Side-chain recognition between a minibinder and a prevent-host-death protein

The target was a prevent-host-death protein from Cystobacterineae, or possibly a single domain of it.

Target sequence: MTPLPDARLALRRGQAVVLVTGRPLRILLPDATGFLTMKERAKRELRPDKTKDSFDMFAYVKLVGPQSVRASLLQAGEAGRALRDRLLTLFWNTEAPGPRDVIRYAASLDADEQALLAQAAVDLFAEL

The binder was a miniprotein of 63 residues.

Starting sequence: SLSEKYTILRVKNRHVARALADHFRKNGIAVELRVNDDGDSLILVDASVSERTVNDTIVDFFN

Predicted structure:
């Protein structure tokens, strides 16, 4: 039994991906609040027609873990809570811009795959 | 022993895993992707690729 490997590794500013069959590899990703601030602003203000910023936000939260991202956002006070609210809005339901961008970026998905992925994105951000 | 031959990245979404594996390949890093229907995927990176290179490639994916 591996005691709390994913949760503990993901709480650091250096975000770690836990290897299933090897030693933990510590991946040093950008701080969650800083990264998501930049990507959410890019999606909203700079390139709203591009799909990659929403996909990157989804992939980042999936890799880091929503509990660790939530902790980072709450530590950032009012700005972090405002960002959390904008992220929840961006991924509010399967028709929202976030999940739509995610399925478009993933490309070449049939309708059933698109529905599952869009819902996975909604569910992931609901945990923030 | 798979871990002796590979650095193994567990990715809990197959679409994220495919996008990340494609990114490694675009950067000249050969990887194997083992995708299952449970949503867990393994990206196998040859052990000769340094951990710093693996980290930098993942960080670059988000740029």
């Amino acid at each position: 039994m591996t005691p709390l490997p994913d949760a503990r590794l993901a709480l650091r500013r250096g975000q770690a991906v836990v290897l299933v069959t090897g030693r933990p590899l510590r991946i040093l990703l950008p701080d969650a609040t800083g990264f998501l601030t930049m990507k959410e602003r890019a999606k909203r203000e700079l390139r709203p027609d591009k799909t990659k910023d929403s996909f990157d936000m989804f992939a980042y939260v999936k890799l880091v873990g929503p509990q660790s991202v939530r902790a980072s956002l709450l530590q950032a006070g009012e700005a972090g809570r405002a960002l959390r609210d904008r992220l929840l809005t961006l991924f509010w339901n399967t028709e929202a811009p976030g999940p739509r961008d995610v399925i478009r970026y993933a490309a070449s998905l049939d309708a059933d795959e698109q529905a599952l992925l869009a819902q996975a994105a909604v569910d992931l951000f609901a945990e923030l | 022993s798979l871990s002796e031959k590979y650095t193994i990245l567990r990715v809990k979404n197959r679409h994220v895993a495919r996008a990340l594996a494609d990114h490694f390949r675009k950067n000249g890093i050969a990887v194997e992707l083992r995708v299952n229907d449970d949503g867990d995927s393994l990206i196998l990176v040859d052990a000769s690729v340094s951990e710093r290179t693996v980290n930098d490639t993942i960080v670059d994916f988000f740029n």

The site on the target had a helical region and a strand region. The helices presented nonpolar side chains, including F35, F55, F58, A59, Y60, L63 and L117, among the charged K39, K52, D56, K62 and E113. The strands and adjoining loops contributed V18 to T21, R23 and L25 to L29.

In the starting design, the binder's first helix and the loop preceding it lay against the helical region. Its second helix ran along target L25 and I27 before reaching the target helices with its end. Each variant was made from the best design so far, the incumbent, and compared with it. All structures and binding effects described here were computed, and would need experiments to confirm them.

1. The F62Q replacement was predicted to compromise affinity for the target severely. At the end of the second helix, binder F62 had nestled among target L29, F35, D56, A59, Y60 and L63, while its backbone hydrogen-bonded to target K39. With glutamine, the binder could not be placed reliably. A smaller, polar amide was presumably a poor substitute for an aromatic ring in this largely hydrophobic pocket.

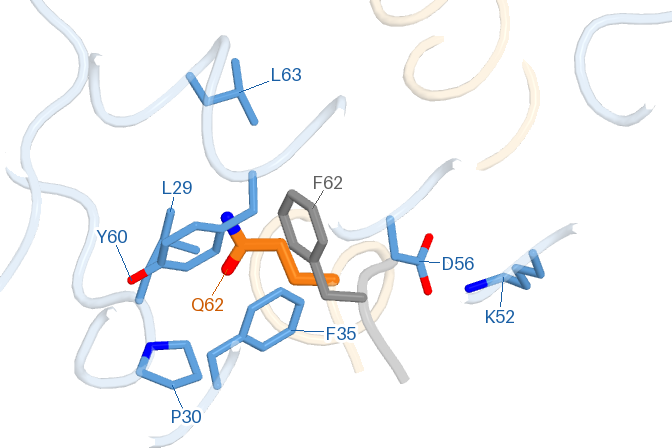
F62Q laid onto the earlier design's pose, with the old side chain in gray, the new one in orange, and target residues including L29, F35, Y60 and L63 in blue. Here and below, any dashes link polar atoms that lie close in one sampled model; the description keeps to bonds found in a majority of the models.

2. N13D appeared beneficial to predicted binding, and the variant became the incumbent. In the loop before the first helix, aspartate lay against target F58 and K62 just as asparagine had, and elsewhere binder I8 gained contact with target T21. The replacement added a negative charge with little change of shape. Attraction to target K62 was a plausible explanation, although no salt bridge was seen.

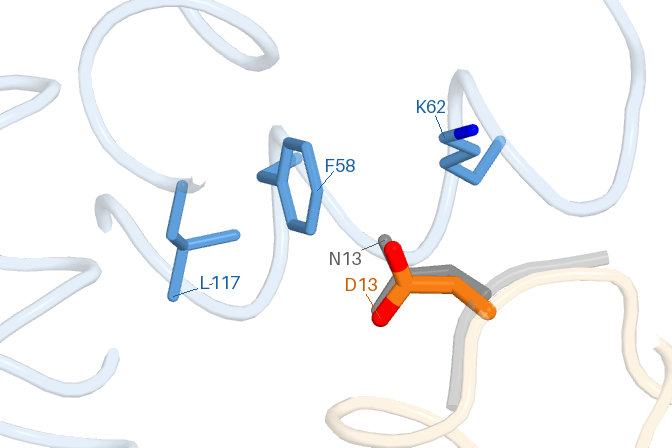
N13D beside target F58, K62 and L117.

3. Following D13L, the target was expected to be bound far more weakly than by the incumbent. Aspartate had rested on target F58 and K62, whereas leucine gave no dependable arrangement of the complex. A neighboring aromatic ring apparently did not make this loop position suitable for a hydrophobic side chain.

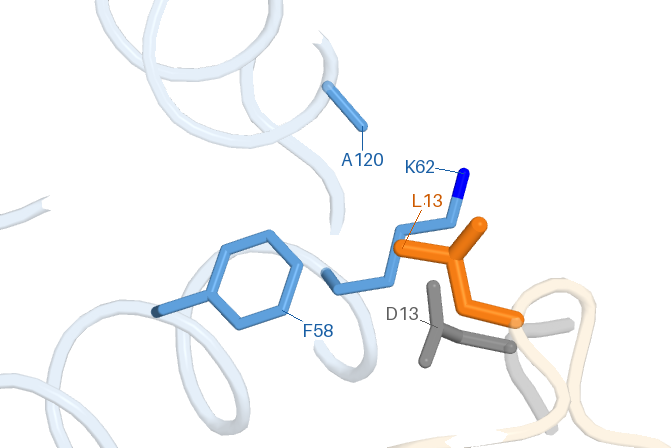
D13L with target F58, K62 and A120.

4. For L9R, the computed verdict was that binding deteriorated sharply. In the binder's first strand, leucine had touched target L19; arginine met target V20 instead, and the binder shifted. Binder V11 picked up a contact with target L63, while binder I8 left target T21. A long, charged side chain may have been unable to preserve the original nonpolar fit.

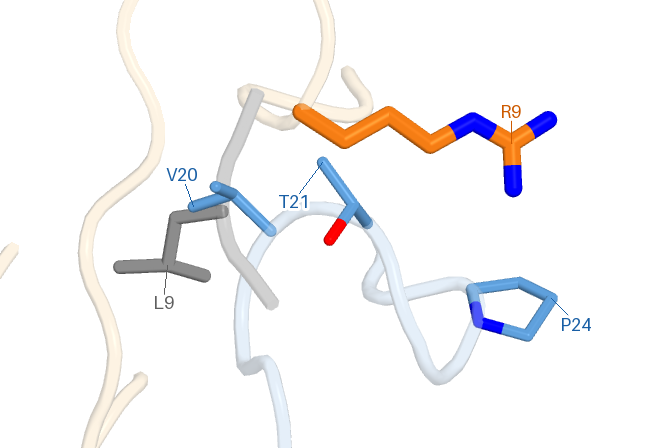
L9R near target V20, T21 and P24, with the old binder laid onto the new pose.

5. Predicted affinity following R10L turned out essentially unchanged, and the incumbent stayed. Binder R10, also in the first strand, had leaned on target V20, whereas leucine only grazed target L19 and V20. Neither the positive charge nor that packing seemed to contribute much.

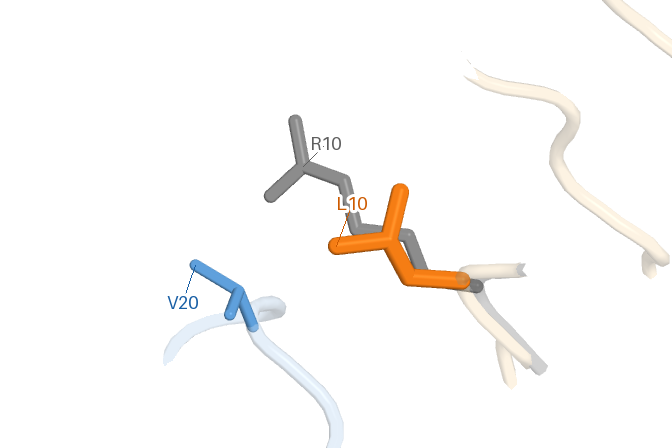
R10L next to target V20.

6. When D13I was modeled, it appeared to impair binding greatly. The loop's contacts with target F58 and K62 gave way to an uncertain placement of the whole binder. Like leucine, isoleucine removed the charge and added nonpolar bulk, and its different branching offered no evident remedy.

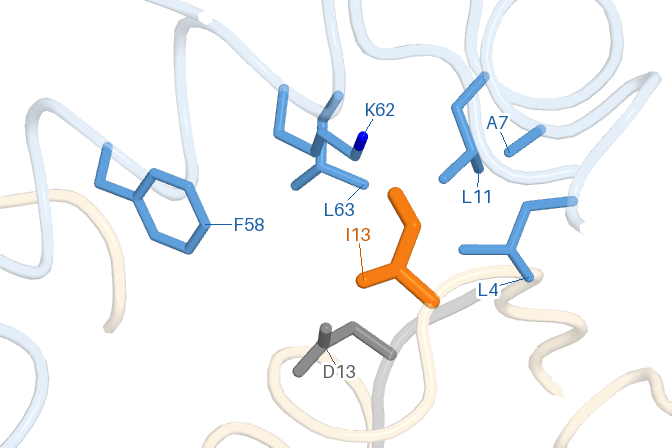
D13I with target residues including F58, K62 and L63.

7. The V16Y replacement heavily compromised computed affinity. In the first helix, binder V16 had fitted against target F58 and A59, but no credible docking emerged with tyrosine. Its large phenolic ring probably needed more room than this junction between helices allowed.

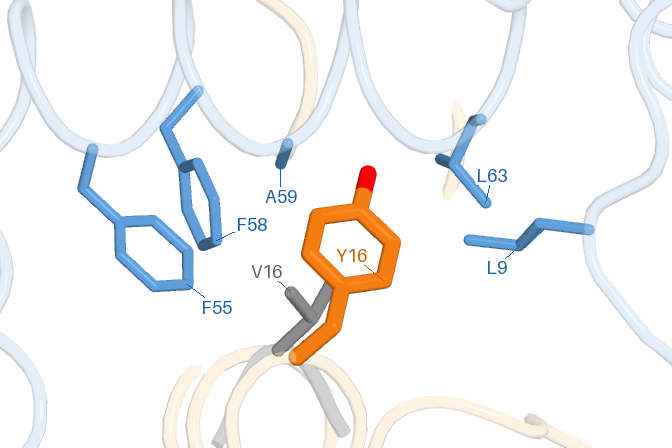
V16Y among target F55, F58, A59 and L63.

8. H15L appeared strongly detrimental to modeled binding. At this first-helix position, histidine and leucine both touched target L109 and L117, so the contacts did not explain the loss. Histidine's flat shape or polarity may have mattered despite its hydrophobic partners.

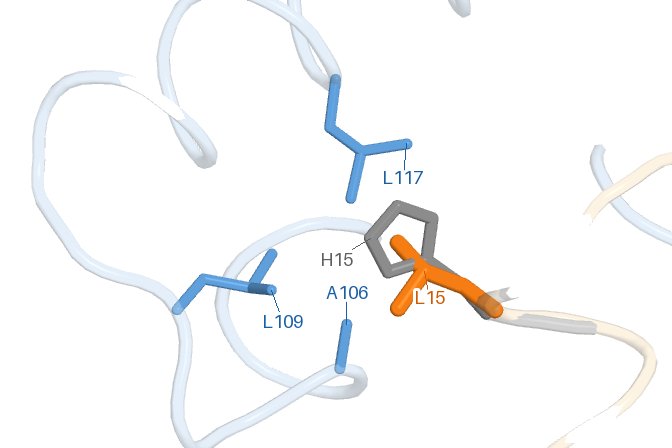
H15L facing target A106, L109 and L117.

9. Following D13M, the target was predicted to be held much less well than by the incumbent. Methionine left the binder without a well-defined position, where aspartate had met target F58 and K62. Because a flexible, unbranched chain fared like leucine and isoleucine, lost polarity or added bulk was a likelier cause than branching.

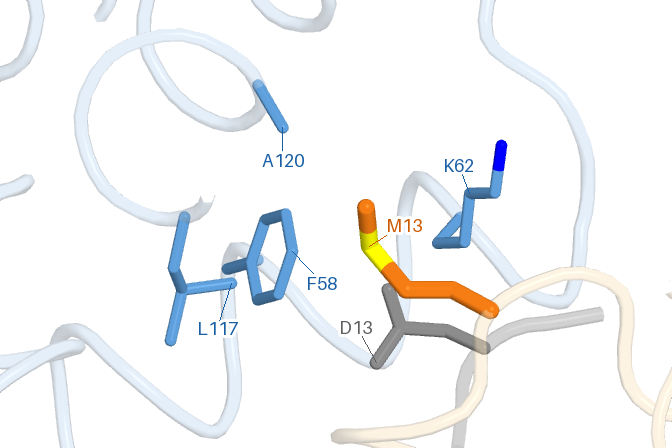
D13M with target F58, K62, L117 and A120.

10. The prediction for A19L was that binding deteriorated markedly. Alanine in the first helix had sat against target F55, and leucine reached target Y105 as well. Binder V16 also gained contact with target F55 and binder R18 hydrogen-bonded to the backbone of target A106, while binder I8 lost target T21. The larger side chain may have disturbed a close fit at a cost the new contacts could not repay.

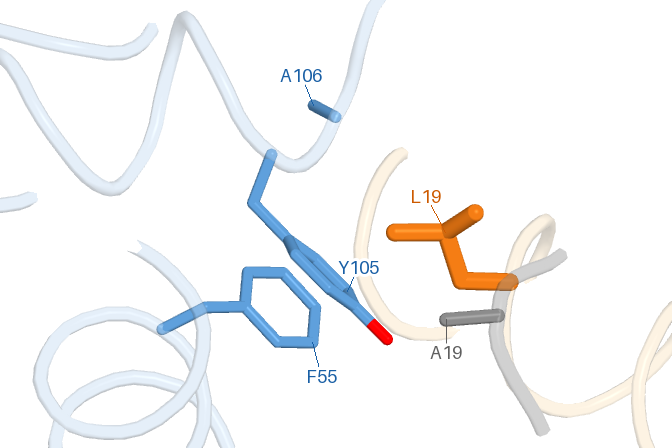
A19L beside target F55, Y105 and A106.

11. Computed affinity following D13L/L42Y turned out far lower. Binder D13 had touched target F58 and K62, whereas binder L42, in the third strand, had no consistent target partner. The variant yielded no trustworthy complex. Since D13L alone had behaved similarly, L42Y provided no apparent rescue, and its own effect remained unknown.

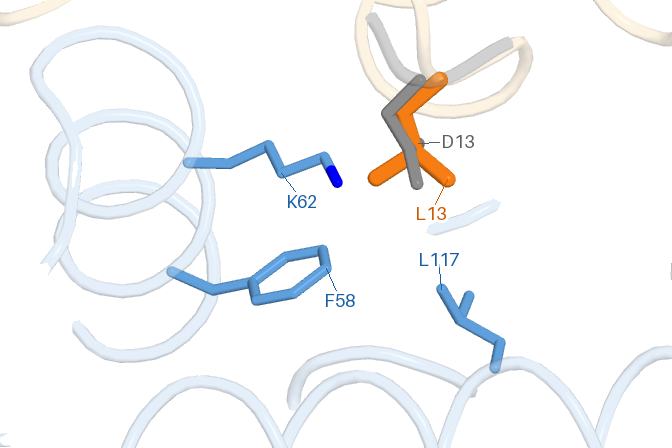
The D13L replacement of D13L/L42Y, with target F58, K62 and L117.

12. Modeling R10I suggested that it left binding about the same, and it was not carried forward. Isoleucine kept the contact that arginine had made with target V20. Together with R10L, this suggested that the strand position accepted aliphatic side chains without profiting from them.

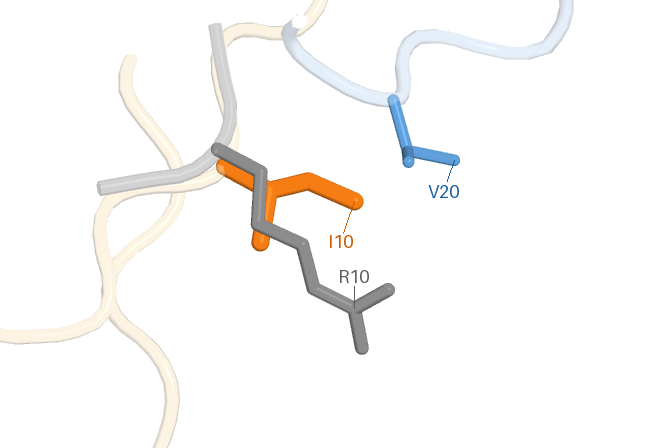
R10I next to target V20.

13. The F61H replacement was predicted to compromise affinity. Near the end of the second helix, binder F61 had packed against target F55 and hydrogen-bonded through its backbone to target K52. Histidine kept that bond and formed another to target D56, but gave up the packing. The new polar interaction, which had to compete with water, was probably worth less than the aromatic contact.

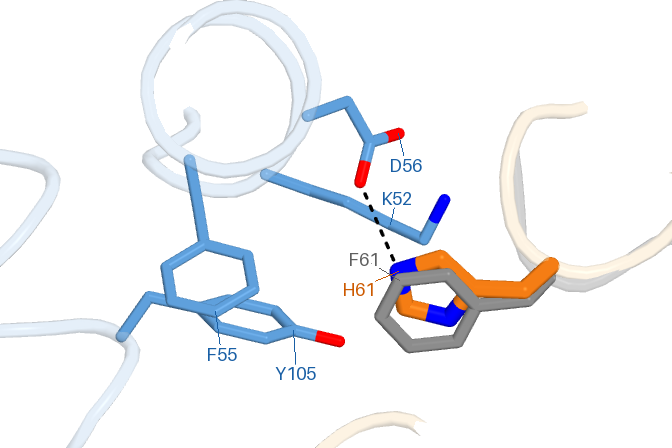
F61H among target K52, F55, D56 and Y105.

14. H15N/V16W appeared highly detrimental to predicted binding. In the first helix, binder H15 had contacted target L109 and L117, and binder V16 target F58 and A59. With both replaced, the binding geometry became uncertain. Crowding by tryptophan would have been consistent with V16Y, but its effect could not be separated from the loss of histidine.

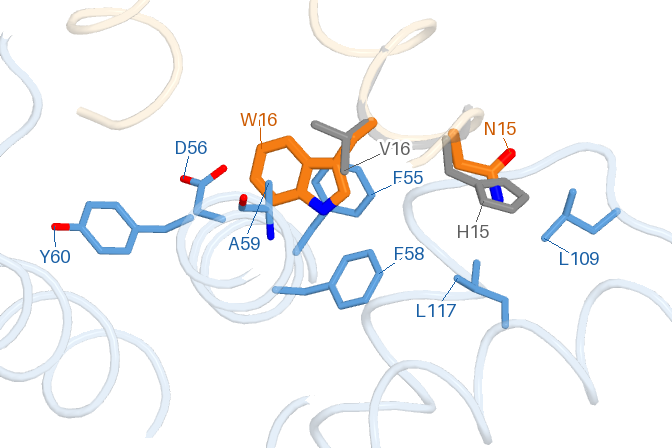
H15N/V16W laid onto the earlier design's pose, with target residues including F58, A59, L109 and L117.

15. Following V16I, the target was expected to be bound better than by the incumbent, and the replacement was carried forward with N13D. Isoleucine retained valine's contacts with target F58 and A59 and extended to target K62 and L63. Binder K12 now touched target L63 and hydrogen-bonded to the backbone of target K62, while binder N55 gained contact with target L25. One extra methylene group seemed to fill a space too small for an aromatic ring.

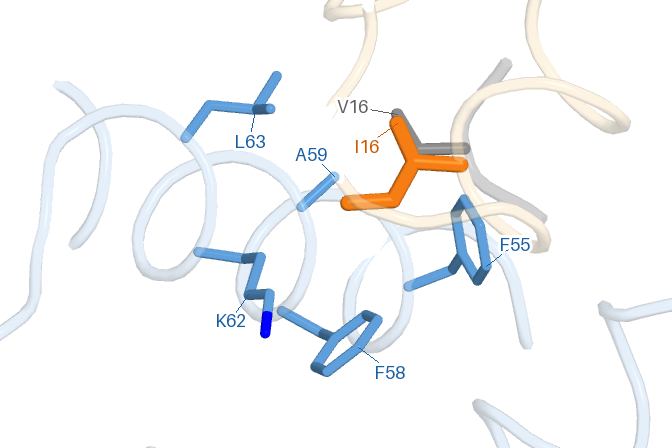
V16I among target F55, F58, A59, K62 and L63.

16. For I58K, the modeled result was a steep deterioration in binding. Lysine still touched target I27 from the second helix, as isoleucine had, but contacts changed elsewhere. Binder Y6, V11 and F62 gained target R23, L63 and D56, respectively. Meanwhile, binder K12 and I16 lost target L63, and binder K12 lost its bond to the target K62 backbone. Placing a charge against a hydrophobic patch may have unsettled the wider interface.

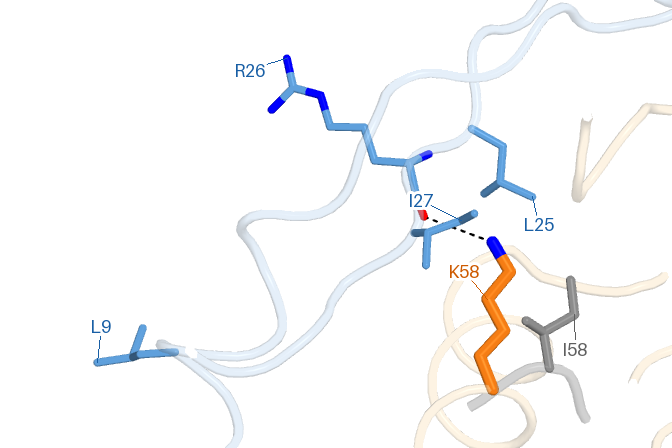
I58K with target L9, L25, R26 and I27.

17. Predicted affinity following N55Q/V59E turned out higher, and both second-helix replacements entered the incumbent. Glutamine kept asparagine's packing against target L25 and I27 and added a hydrogen bond to the backbone of target R26. Where valine had touched target L29, glutamate lay against target I27 and hydrogen-bonded to the backbone of target L28. Binder K12 also gained a bond to the target L63 backbone. Longer polar side chains seemed suited to reaching the strand's main chain, although neither replacement could be credited alone.

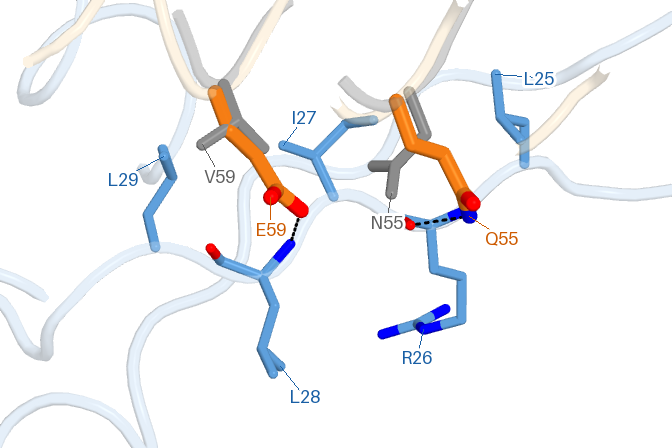
N55Q/V59E along target L25, R26, I27, L28 and L29.

18. When S3H/F62L was modeled, it appeared to impair binding severely. Binder S3, in the amino-terminal loop, had contacted target T21, which histidine only brushed. Binder F62 had touched target L29, F35 and A59; leucine met target F35, D56 and Y60, and its backbone no longer bonded to target K39. Binder K12 lost its packing and bond with target L63, and binder Q55 lost target L25. In view of F62Q, removal of the ring was the likelier cause, though this variant did not isolate it.

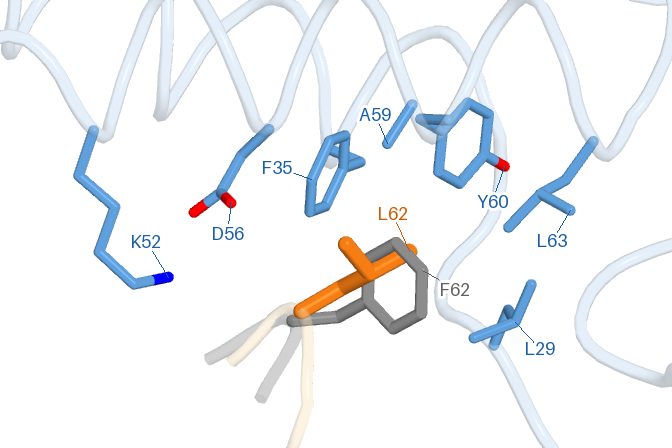
The F62L replacement of S3H/F62L, with target residues including L29, F35, D56, A59 and Y60.

19. The D13A/R14D replacements greatly compromised predicted affinity. Alanine kept the loop's contact with target K62 but lacked aspartate's charge. Binder R14, in the first helix, had formed a salt bridge with target E113 in the starting design but only skimmed it in the incumbent, and aspartate there found no lasting partner. Binder K12 also lost its bond to the target L63 backbone. Weaker attraction to target K62, repulsion from target E113, or both could have been responsible.

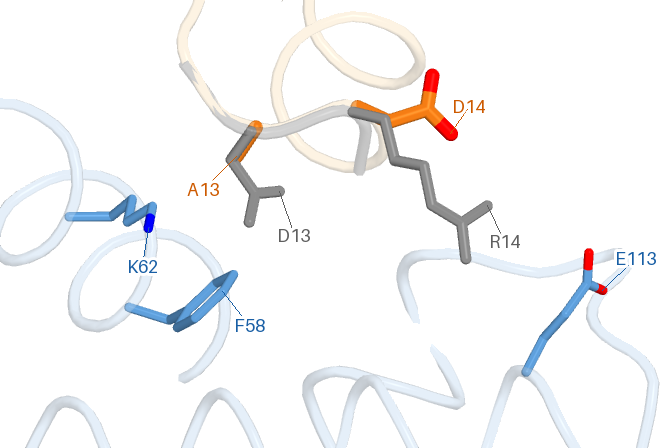
D13A/R14D with target F58, K62 and E113.

The best design overall carried N13D/V16I/N55Q/V59E. Its interface was modeled with confidence, and it was predicted to bind far better than the starting design.

Final sequence: SLSEKYTILRVKDRHIARALADHFRKNGIAVELRVNDDGDSLILVDASVSERTVQDTIEDFFN

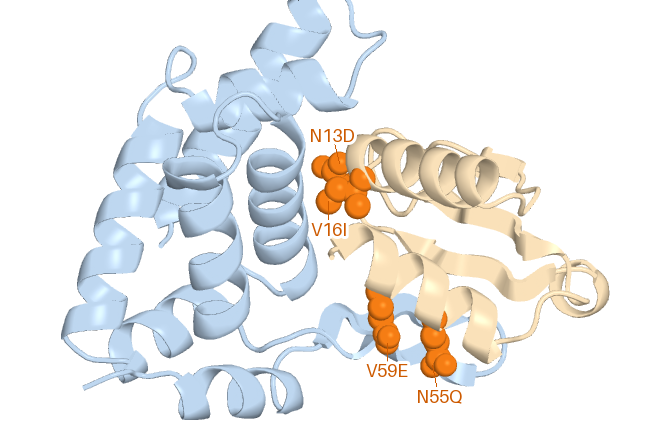
The whole final complex, with the target in pale blue, the binder in pale orange and the side chains of N13D/V16I/N55Q/V59E as orange spheres.

Against the target's helical region, the predictions favored nonpolar side chains of closely matched size. These were phenylalanine at binder position 62 for the pocket around target F35, phenylalanine at 61 and a small alanine at 19 against target F55, and isoleucine at 16 against target F58, A59 and L63. Nearby, they favored polar residues: aspartate at binder position 13 beside target K62, and histidine over leucine at 15. Binder K12, never itself replaced, supplied hydrogen bonds to the target backbone.

Along the target's strands, the predictions favored keeping binder L9 and I58 hydrophobic, and pairing glutamine at binder position 55 with glutamate at 59 to reach the backbone of target R26 and L28. Binder position 10 was tolerant of the replacements tried. The binder changes they disfavored were a positive charge at 9 or 58, a bulky hydrophobic residue at 13, an aromatic ring at 16, added bulk at 19, and loss of phenylalanine at 61 or 62. Throughout, predicted binding followed the suitability of each side chain's size and polarity more closely than the mere addition of contacts.